Q: The target is dihydroneopterin aldolase from Myxococcota, possibly a single domain of it.

Target sequence: MVTEYTIRLHSIRFRTNMGASRSERSIPQEILVDVELTLPVAALPRRDLRRDAVDYGVIADLVVKEGLAEPYHLLETYAQRLVDRLLETTPALRVRVGATKLRVPTSHSVDRAVVELVASRD

Starting nanobody, numbered sequentially along the chain: QVQLQESGGGLVQPGGSLRLSCAASGRTSRSPAMSWFRQAPGKEREFVATAFPLAGFKFYADSVQGRFTVSRDNAKNTVYLQMNSLKPEDTAVYYCAIRRVRYGKPSYDYWGQGTQVTVSS

The predicted pose of the binder on its target:
Amino acid sequence: MVTEYTIRLHSIRFRTNMGASRSERSIPQEILVDVELTLPVAALPRRDLRRDAVDYGVIADLVVKEGLAEPYHLLETYAQRLVDRLLETTPALRVRVGATKLRVPTSHSVDRAVVELVASRD
Amino acid sequence: QVQLQESGGGLVQPGGSLRLSCAASGRTSRSPAMSWFRQAPGKEREFVATAFPLAGFKFYADSVQGRFTVSRDNAKNTVYLQMNSLKPEDTAVYYCAIRRVRYGKPSYDYWGQGTQVTVSS
């Protein structure tokens, strides 16, 4: 018996003015977002019909719109807000958000920075 | 800031149907997730269903699964609860509420006044 299911969207890509300093925020940063929604079986489509299914484009649009809603200073703040929006707008039992900043402004060679948050309904 | 108005309650015979409406008005630029709750006399308020703003997402309490259908009209900022095969146990005041989440915790900050549903012969 299926008791839950998981939807994963990988590497949702967009540009936004994000960063801790004013100079960072003056240049659009490329952000990658990974989303995992663990959903109860009650949310699974009952019929093989497109309108009954999760629209992955709507989820991706929500991710991008949240990222563009304000000039976040911290990747952590954006990730937390996104977790809240996903828990608010879906019946997910658990949400995992991984937000990746592809340019890291440091004196050291760092390829990328990832912030990952996991929240459960319980 | 946000006001919720339920309507559509009434007296119905067992096996009958009713359709409740909850219209949201006020200062939100987004369509919030909206939940239906009910409270029978002498009992605690219990969850009935949630209409999530993303299409295709709906959630129901076990006691109403298969009999009730929640839907929403985003243009009117209104959610509906279609109640079929009504039983005397469904008799209650039905409330709608806006579901919010802050720091991973759900809350219901805005409630309607309620609409009475009575199922009796």
């Amino acid at each position: 018996m299926v008791t839950e299911y998981t939807i994963r969207l990988h590497s949702i890509r967009f540009r936004t003015n994000m960063g801790a300093s004013r100079s960072e925020r003056s240049i659009p940063q490329e952000i990658l977002v990974d989303v995992e929604l663990t959903l109860p079986v009650a949310a699974l489509p009952r019929r093989d019909l497109r309108r009954d299914a999760v629209d992955y484009g709507v989820i991706a649009d929500l991710v991008v719109k949240e990222g563009l809603a304000e000039p976040y200073h911290l990747l952590e703040t954006y990730a937390q807000r996104l977790v809240d929006r996903l828990l608010e707008t879906t019946p997910a039992l658990r949400v995992r958000v991984g937000a990746t900043k592809l340019r890291v402004p440091t004196s050291h060679s760092v390829d990328r920075a990832v912030v990952e948050l996991v929240a459960s309904r319980d | 800031q946000v006001q919720l108005q339920e309507s559509g309650g009434g007296l119905v015979q067992p096996g009958g149907s009713l359709r409740l409406s909850c219209a949201a008005s006020g200062r939100t630029s987004r369509s919030p997730a909206m939940s239906w709750f009910r409270q029978a006399p002498g009992k605690e308020r219990e969850f009935v269903a949630t209409a999530f703003p993303l299409a295709g997402f709906k959630f129901y309490a076990d006691s109403v699964q298969g009999r009730f259908t929640v839907s929403r009209d985003n243009a009117k900022n209104t959610v509906y609860l279609q109640m079929n095969s009504l039983k005397p146990e469904d008799t209650a005041v039905y409330y709608c509420a806006i579901r919010r989440v802050r720091y991973g915790k759900p809350s219901y900050d805005y409630w309607g006044q309620g609409t009475q549903v009575t199922v009796s012969s």

A: Nothing here is measured in a lab; every structure and every effect on binding is a computed prediction.

Q: Is F52L with F57R bad news for binding?

A: Yes, predicted binding suffers. In the binder's CDR2, Phe52 rests on target Thr89, Thr90 and Pro91, and Phe57 on target Leu39, Val54, Thr90 and Pro91. Leu52 loses Thr89, and Arg57 keeps only Pro91. This largely nonpolar patch probably suits broad rings better than a smaller or charged side chain. The edits are dropped.

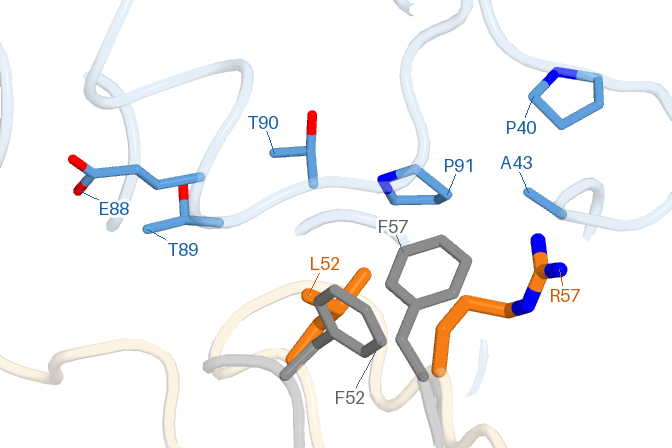
F52L and F57R near target Thr89, Thr90 and Pro91, with the old binder laid onto the new pose, old side chains gray, new ones orange and target residues blue. Each close-up shows one of several predicted models, with close polar atoms joined by dashes; the discussion ignores those that don't recur across predictions.

Q: Which direction does binding move with F59T and R99Q?

A: Nowhere; it is predicted to stay about flat. In CDR2, Thr59 gives up the phenylalanine's packing on target Pro40 and Ala42. In CDR3, Gln99 loses the arginine's hydrogen bond to the backbone of target Leu87, but removes a positive charge near target Arg121. Binder Ala33 gains a backbone bond with target Glu88. Gains and losses may cancel, and the parent sequence stays.

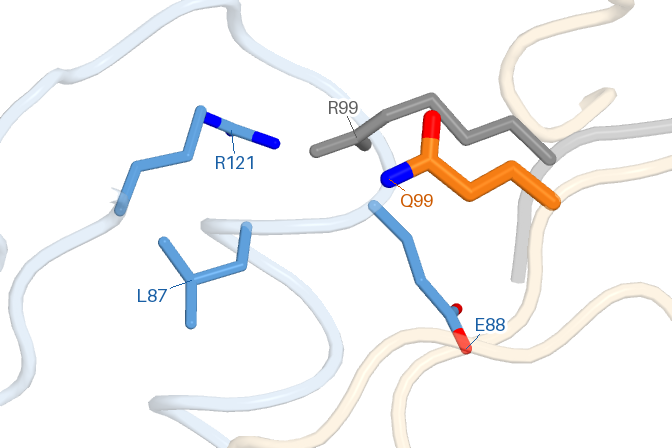
R99Q beside target Leu87, Glu88 and Arg121.

Q: Is the F52Y, Y103G variant an improvement over the parent sequence?

A: No, it is modelled as on par, and is not kept. Binder Tyr52 preserves the ring's packing and adds a hydrogen bond to target Arg121. In CDR3, Gly103 loses the tyrosine's contact with target Gln80 but still bonds to target Asp84 through its backbone, which needs no side chain.

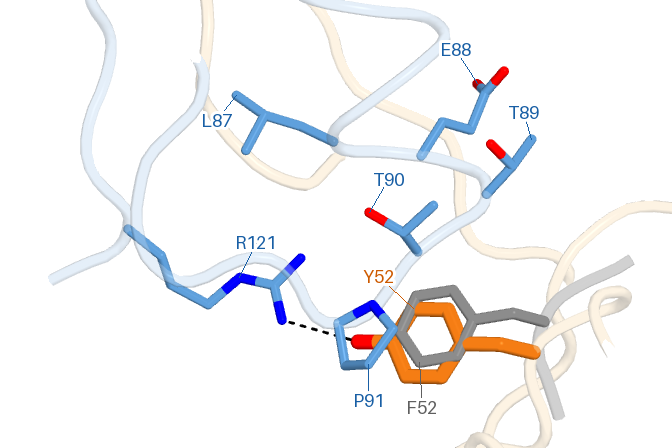
F52Y among target Thr89, Thr90, Pro91 and Arg121.

Q: True or false: R30E with F57L would cost the binder some binding.

A: False; predicted binding is retained. In CDR1, Arg30 lies against target Arg85, a like charge, while Glu30 makes no lasting contact. Binder Leu57 holds only target Pro91. Relief from repulsion might offset the lost packing. The parent sequence is unchanged.

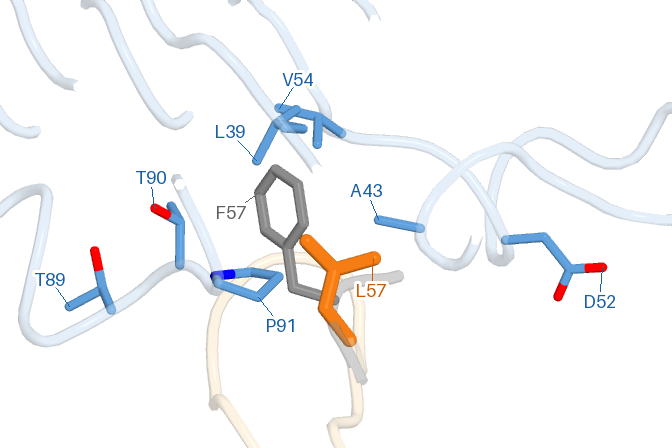
F57L near target Leu39, Val54, Thr90 and Pro91.

Q: Would the V101W, Y103F variant outcompete the parent sequence?

A: No, it is expected to lose badly, and is discarded. Binder Val101, in CDR3, sits against Asp84, Leu87 and Glu88 on a target helix, and binder Tyr103 against target Gln80. The variant has no reliable pose, so its contacts are unknown. Since position 103 tolerated glycine earlier, tryptophan's bulk is the likelier problem, though it isn't tested alone.

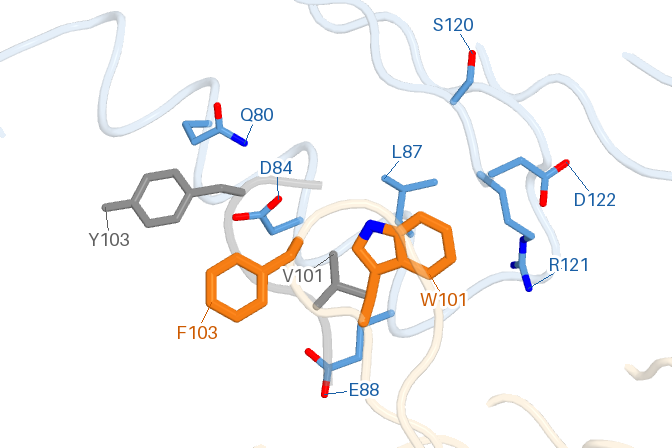
V101W and Y103F with target Gln80, Asp84, Leu87 and Glu88.

Q: How do F52Y and K58T alter the interaction?

A: The predicted interaction is enhanced, and this becomes the parent sequence. Binder Tyr52 again bonds to target Arg121, and extends its packing to target Glu88. In CDR2, neither Lys58 nor Thr58 has a steady target contact. The tyrosine offers the visible explanation, but it brought no net gain alongside Y103G, so the credit belongs to the pair.

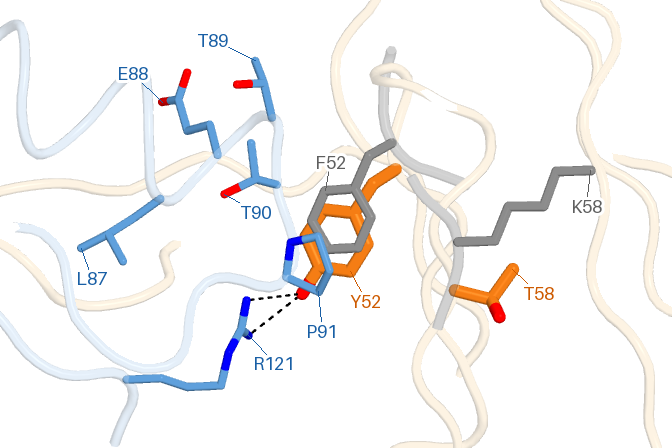
F52Y and K58T, with target Glu88, Thr89, Thr90, Pro91 and Arg121.

Q: Are L54F and V101H bad news for binding?

A: Yes, modelled binding drops, so both are left behind. In CDR2, Phe54 keeps the leucine's contacts with target Val58, Ile59 and Thr90 and adds Thr89, while binder His101 matches the valine's contacts. However, binder Tyr52 loses target Glu88 and Arg121. The larger side chains may nudge it out of place.

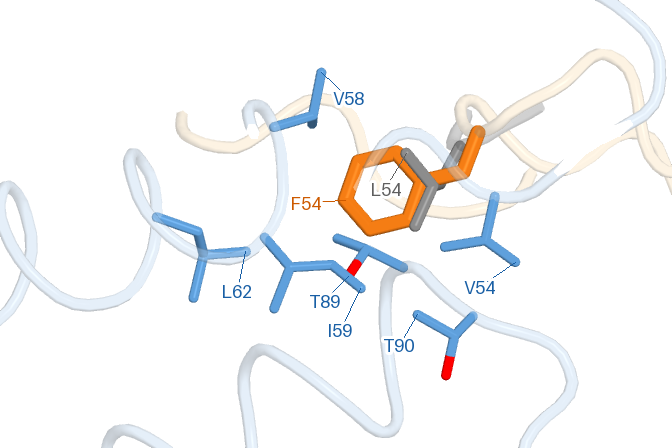
L54F against target Val58, Ile59, Thr89 and Thr90.

Q: Which way does binding go with F57I and R102G?

A: Steeply downward in the prediction, with no trustworthy pose, so the parent sequence stands. There, binder Phe57 covers target Ala43, Val54, Thr90 and Pro91, while Arg102 in CDR3 only grazes target Asp84. Isoleucine may fit the patch poorly, or glycine may loosen CDR3; the contacts can't decide.

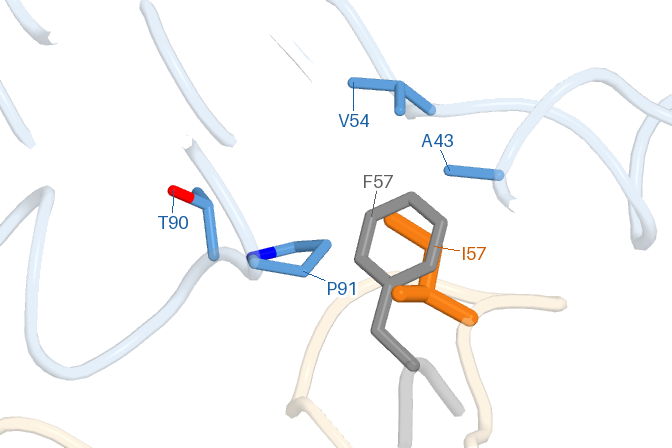
F57I near target Ala43, Val54, Thr90 and Pro91.

Q: Does R30A with R102K improve on the parent sequence?

A: No, the two are computed to be about level, and neither edit is kept. Binder Ala30 gives up the arginine's salt bridge with target Glu66, along with its like-charge contact with target Arg85. Binder Lys102 skims target Asp84, as the arginine did. Elsewhere, binder Arg100 gains a salt bridge with target Glu88, and binder Tyr52 loses its bond to target Arg121. Arg30 looks dispensable, perhaps because it meets both attraction and repulsion.

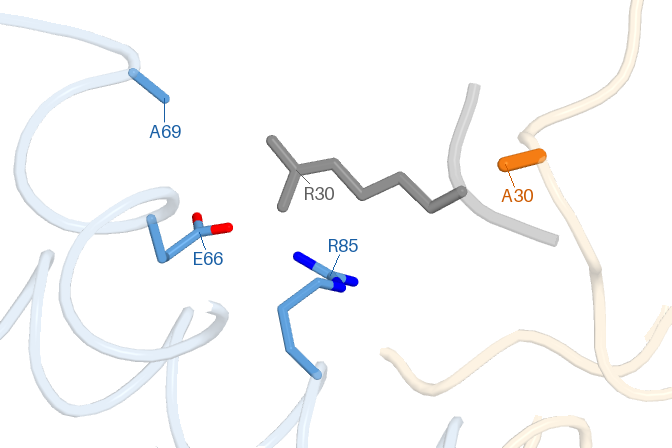
R30A near target Glu66, Ala69 and Arg85.

Q: True or false: Y52D with Y103K would cost binding.

A: True, much of the predicted binding is lost, and the variant is rejected. No dependable pose emerges. Binder Tyr52 spans target Glu88 through Pro91, and binder Tyr103 leans on target Gln80. Both rings become charged side chains, and a short, acidic Asp52 would plausibly cover little of that surface while being repelled by target Glu88.

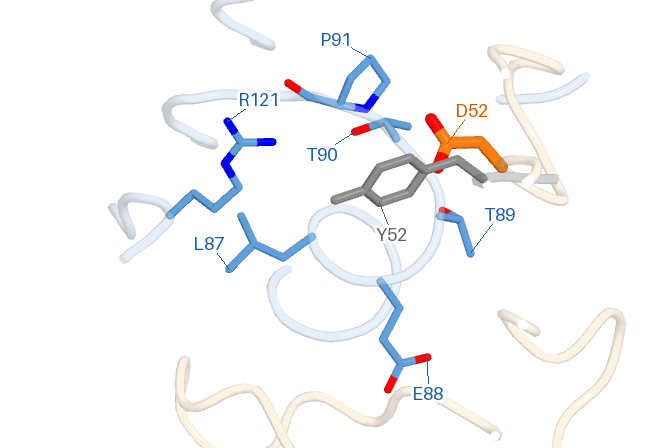
Y52D with target Glu88, Thr89, Thr90, Pro91 and Arg121.

Q: Would Y52V with R99I outcompete the parent sequence?

A: No, it is predicted to fall far behind, and is set aside. Binder Val52 reaches only target Thr89 and Thr90, losing Glu88, Pro91 and Arg121. Binder Ile99 gives up the bond to target Leu87 and merely brushes Glu88. The salt bridge from binder Arg30 to target Glu66 also goes. Valine seems too short to replace the ring, though Ile99 may share the blame.

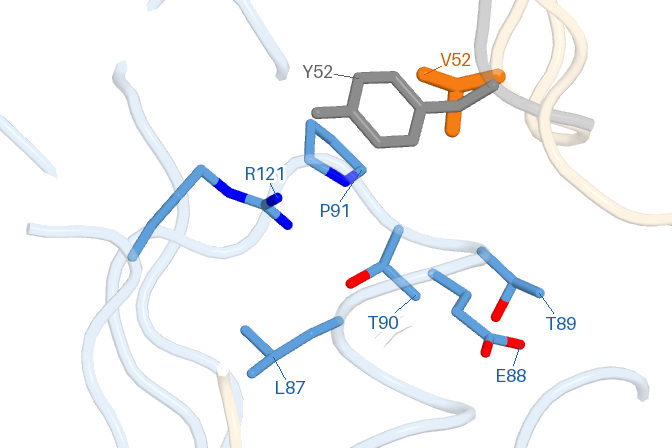
Y52V beside target Glu88, Thr89, Thr90, Pro91 and Arg121.

Q: What do L54D and R102L do to the interaction?

A: It is diminished in the model, so the parent sequence holds. Binder Asp54 keeps target Val58 but loses the leucine's contacts with Ile59 and Thr90. Binder Leu102 remains at the fringe of target Asp84. Putting a carboxylate against nonpolar side chains is the probable cost, since it sheds water and finds no charged partner.

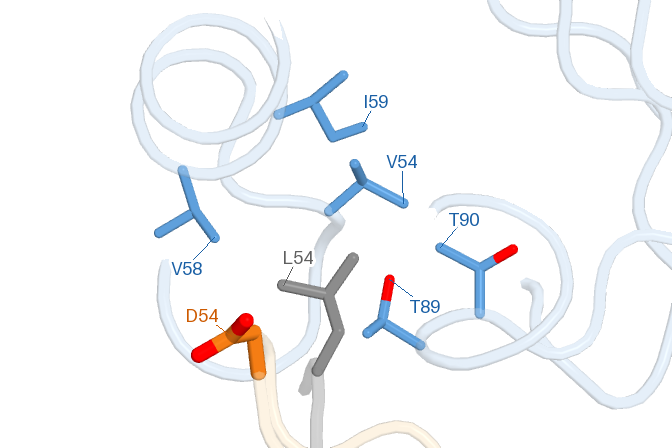
L54D near target Val58, Ile59 and Thr90.

Q: Is R30E with Y52T bad news?

A: Yes, expected binding weakens, and the edits are dropped. Binder Glu30 loses the arginine's contacts with target Glu66 and Arg85, and binder Thr52 retains only target Thr89. Both earlier variants without Arg30 held level, which points to the missing ring at position 52.

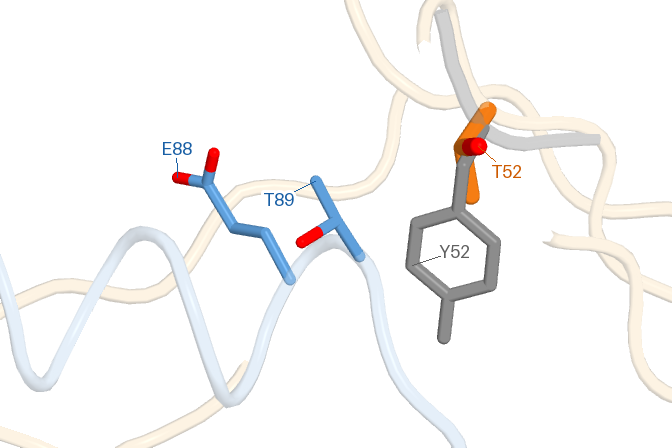
Y52T near target Glu88 and Thr89, with the old binder laid onto the new pose.

Q: Where does binding move with L54I and R99L?

A: Upward, by prediction, giving a new parent sequence. Binder Ile54 trades target Ile59 for Thr89, where it both packs and forms a backbone-to-backbone hydrogen bond. Binder Leu99 loses the bond to target Leu87, but packs on Glu88 and removes the like charge near Arg121. Binder Ala33 bonds to the backbone of target Glu88, and binder Ala55 meets target Pro91. Together the edits seem to seat the binder more snugly at the end of the target helix.

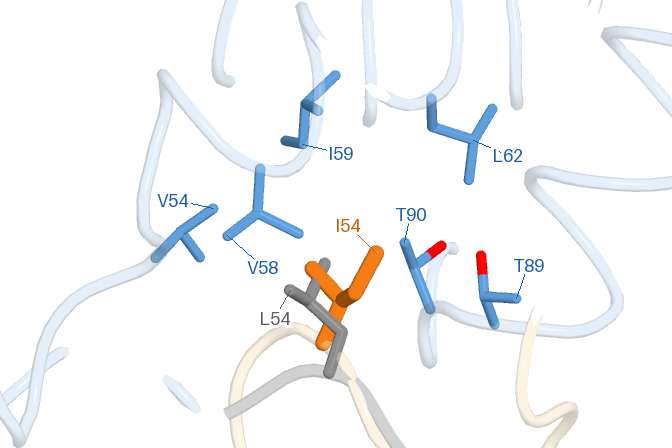
L54I among target Val58, Ile59, Thr89 and Thr90.

Q: Is the I54L, L99G variant an improvement?

A: No, it is a large predicted step backward and is not kept. Binder Leu54 touches the same target residues as the isoleucine but lacks the backbone bond with Thr89. Binder Gly99 scarcely reaches target Glu88, and binder Ala55 leaves target Pro91. Leucine served at position 54 in earlier parent sequences, so the size of the fall suggests that glycine leaves a gap or makes CDR3 too flexible.

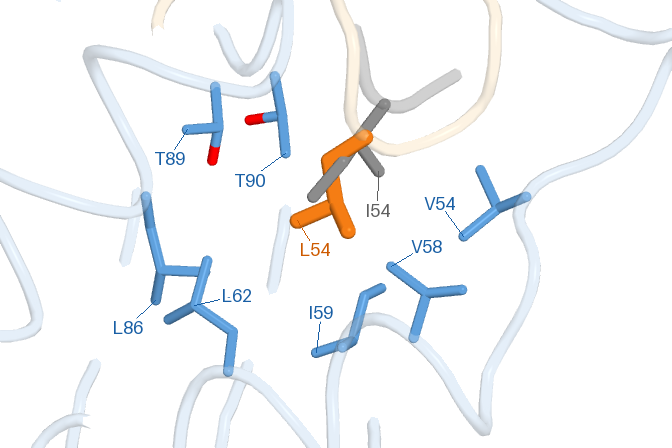
I54L beside target Val58, Thr89 and Thr90.

Q: True or false: P32G with A55G would cost binding.

A: False; predicted binding rises, and both edits are kept. In CDR1, Gly32 gives up the proline's packing on target Glu88, and in CDR2, Gly55 gives up the alanine's on target Pro91. Binder Arg30 gains a backbone bond to target Arg85, Tyr52 regains target Glu88 but loses its bond to Arg121, and Phe57 swaps target Ala42 for Val54. The glycines may let the loops settle, though the contacts don't clearly explain the gain.

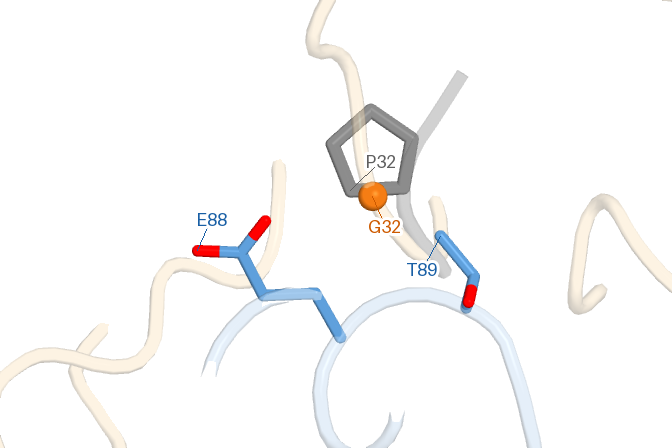
P32G next to target Glu88 and Thr89.

Q: Which design comes out best overall?

A: That last one, carrying P32G, F52Y, L54I, A55G, K58T and R99L. It is predicted to bind far better than the start, with a confidently modelled interface.

Final sequence: QVQLQESGGGLVQPGGSLRLSCAASGRTSRSGAMSWFRQAPGKEREFVATAYPIGGFTFYADSVQGRFTVSRDNAKNTVYLQMNSLKPEDTAVYYCAILRVRYGKPSYDYWGQGTQVTVSS

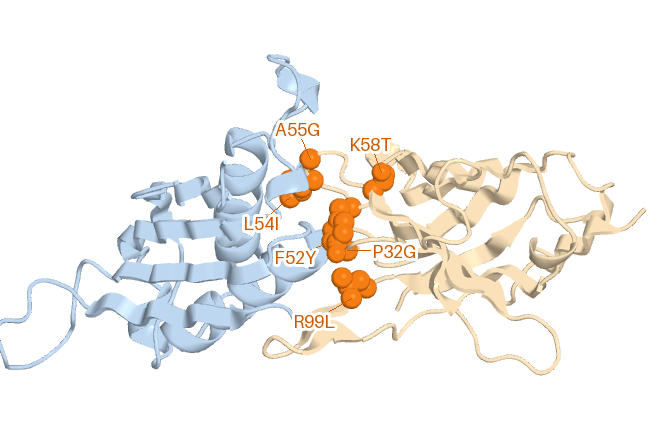
The whole final complex, with the target pale blue, the binder pale orange and side chains that differ from the start as orange spheres.

Q: What does this target want from a binder?

A: The predictions favor a close fit around the target helix running through Asp84 to Thr89 and the loop at Thr90 and Pro91. Binder position 52 does best with an aromatic ring across that junction; tyrosine's bond to target Arg121 appears optional. Position 54 suits a medium nonpolar residue, such as isoleucine, against target Val58 and Ile59. Phe57 covers target Ala43, Val54 and Pro91, while Leu99 and a compact Val101 lie against target Glu88.

Backbone hydrogen bonds support this packing: binder Ala33 and Val101 to target Glu88, Ile54 to target Thr89, and Tyr103 and Gly104 to target Asp84. The glycine pair at binder positions 32 and 55 is favored, while the side chains at 30 and 59 seem less important.

The predictions disfavor nonaromatic residues at binder position 52, charge at 54 or 57, bulky rings at 101, and glycine at 99 or 102. Because every edit came with a partner, each of these preferences remains an inference.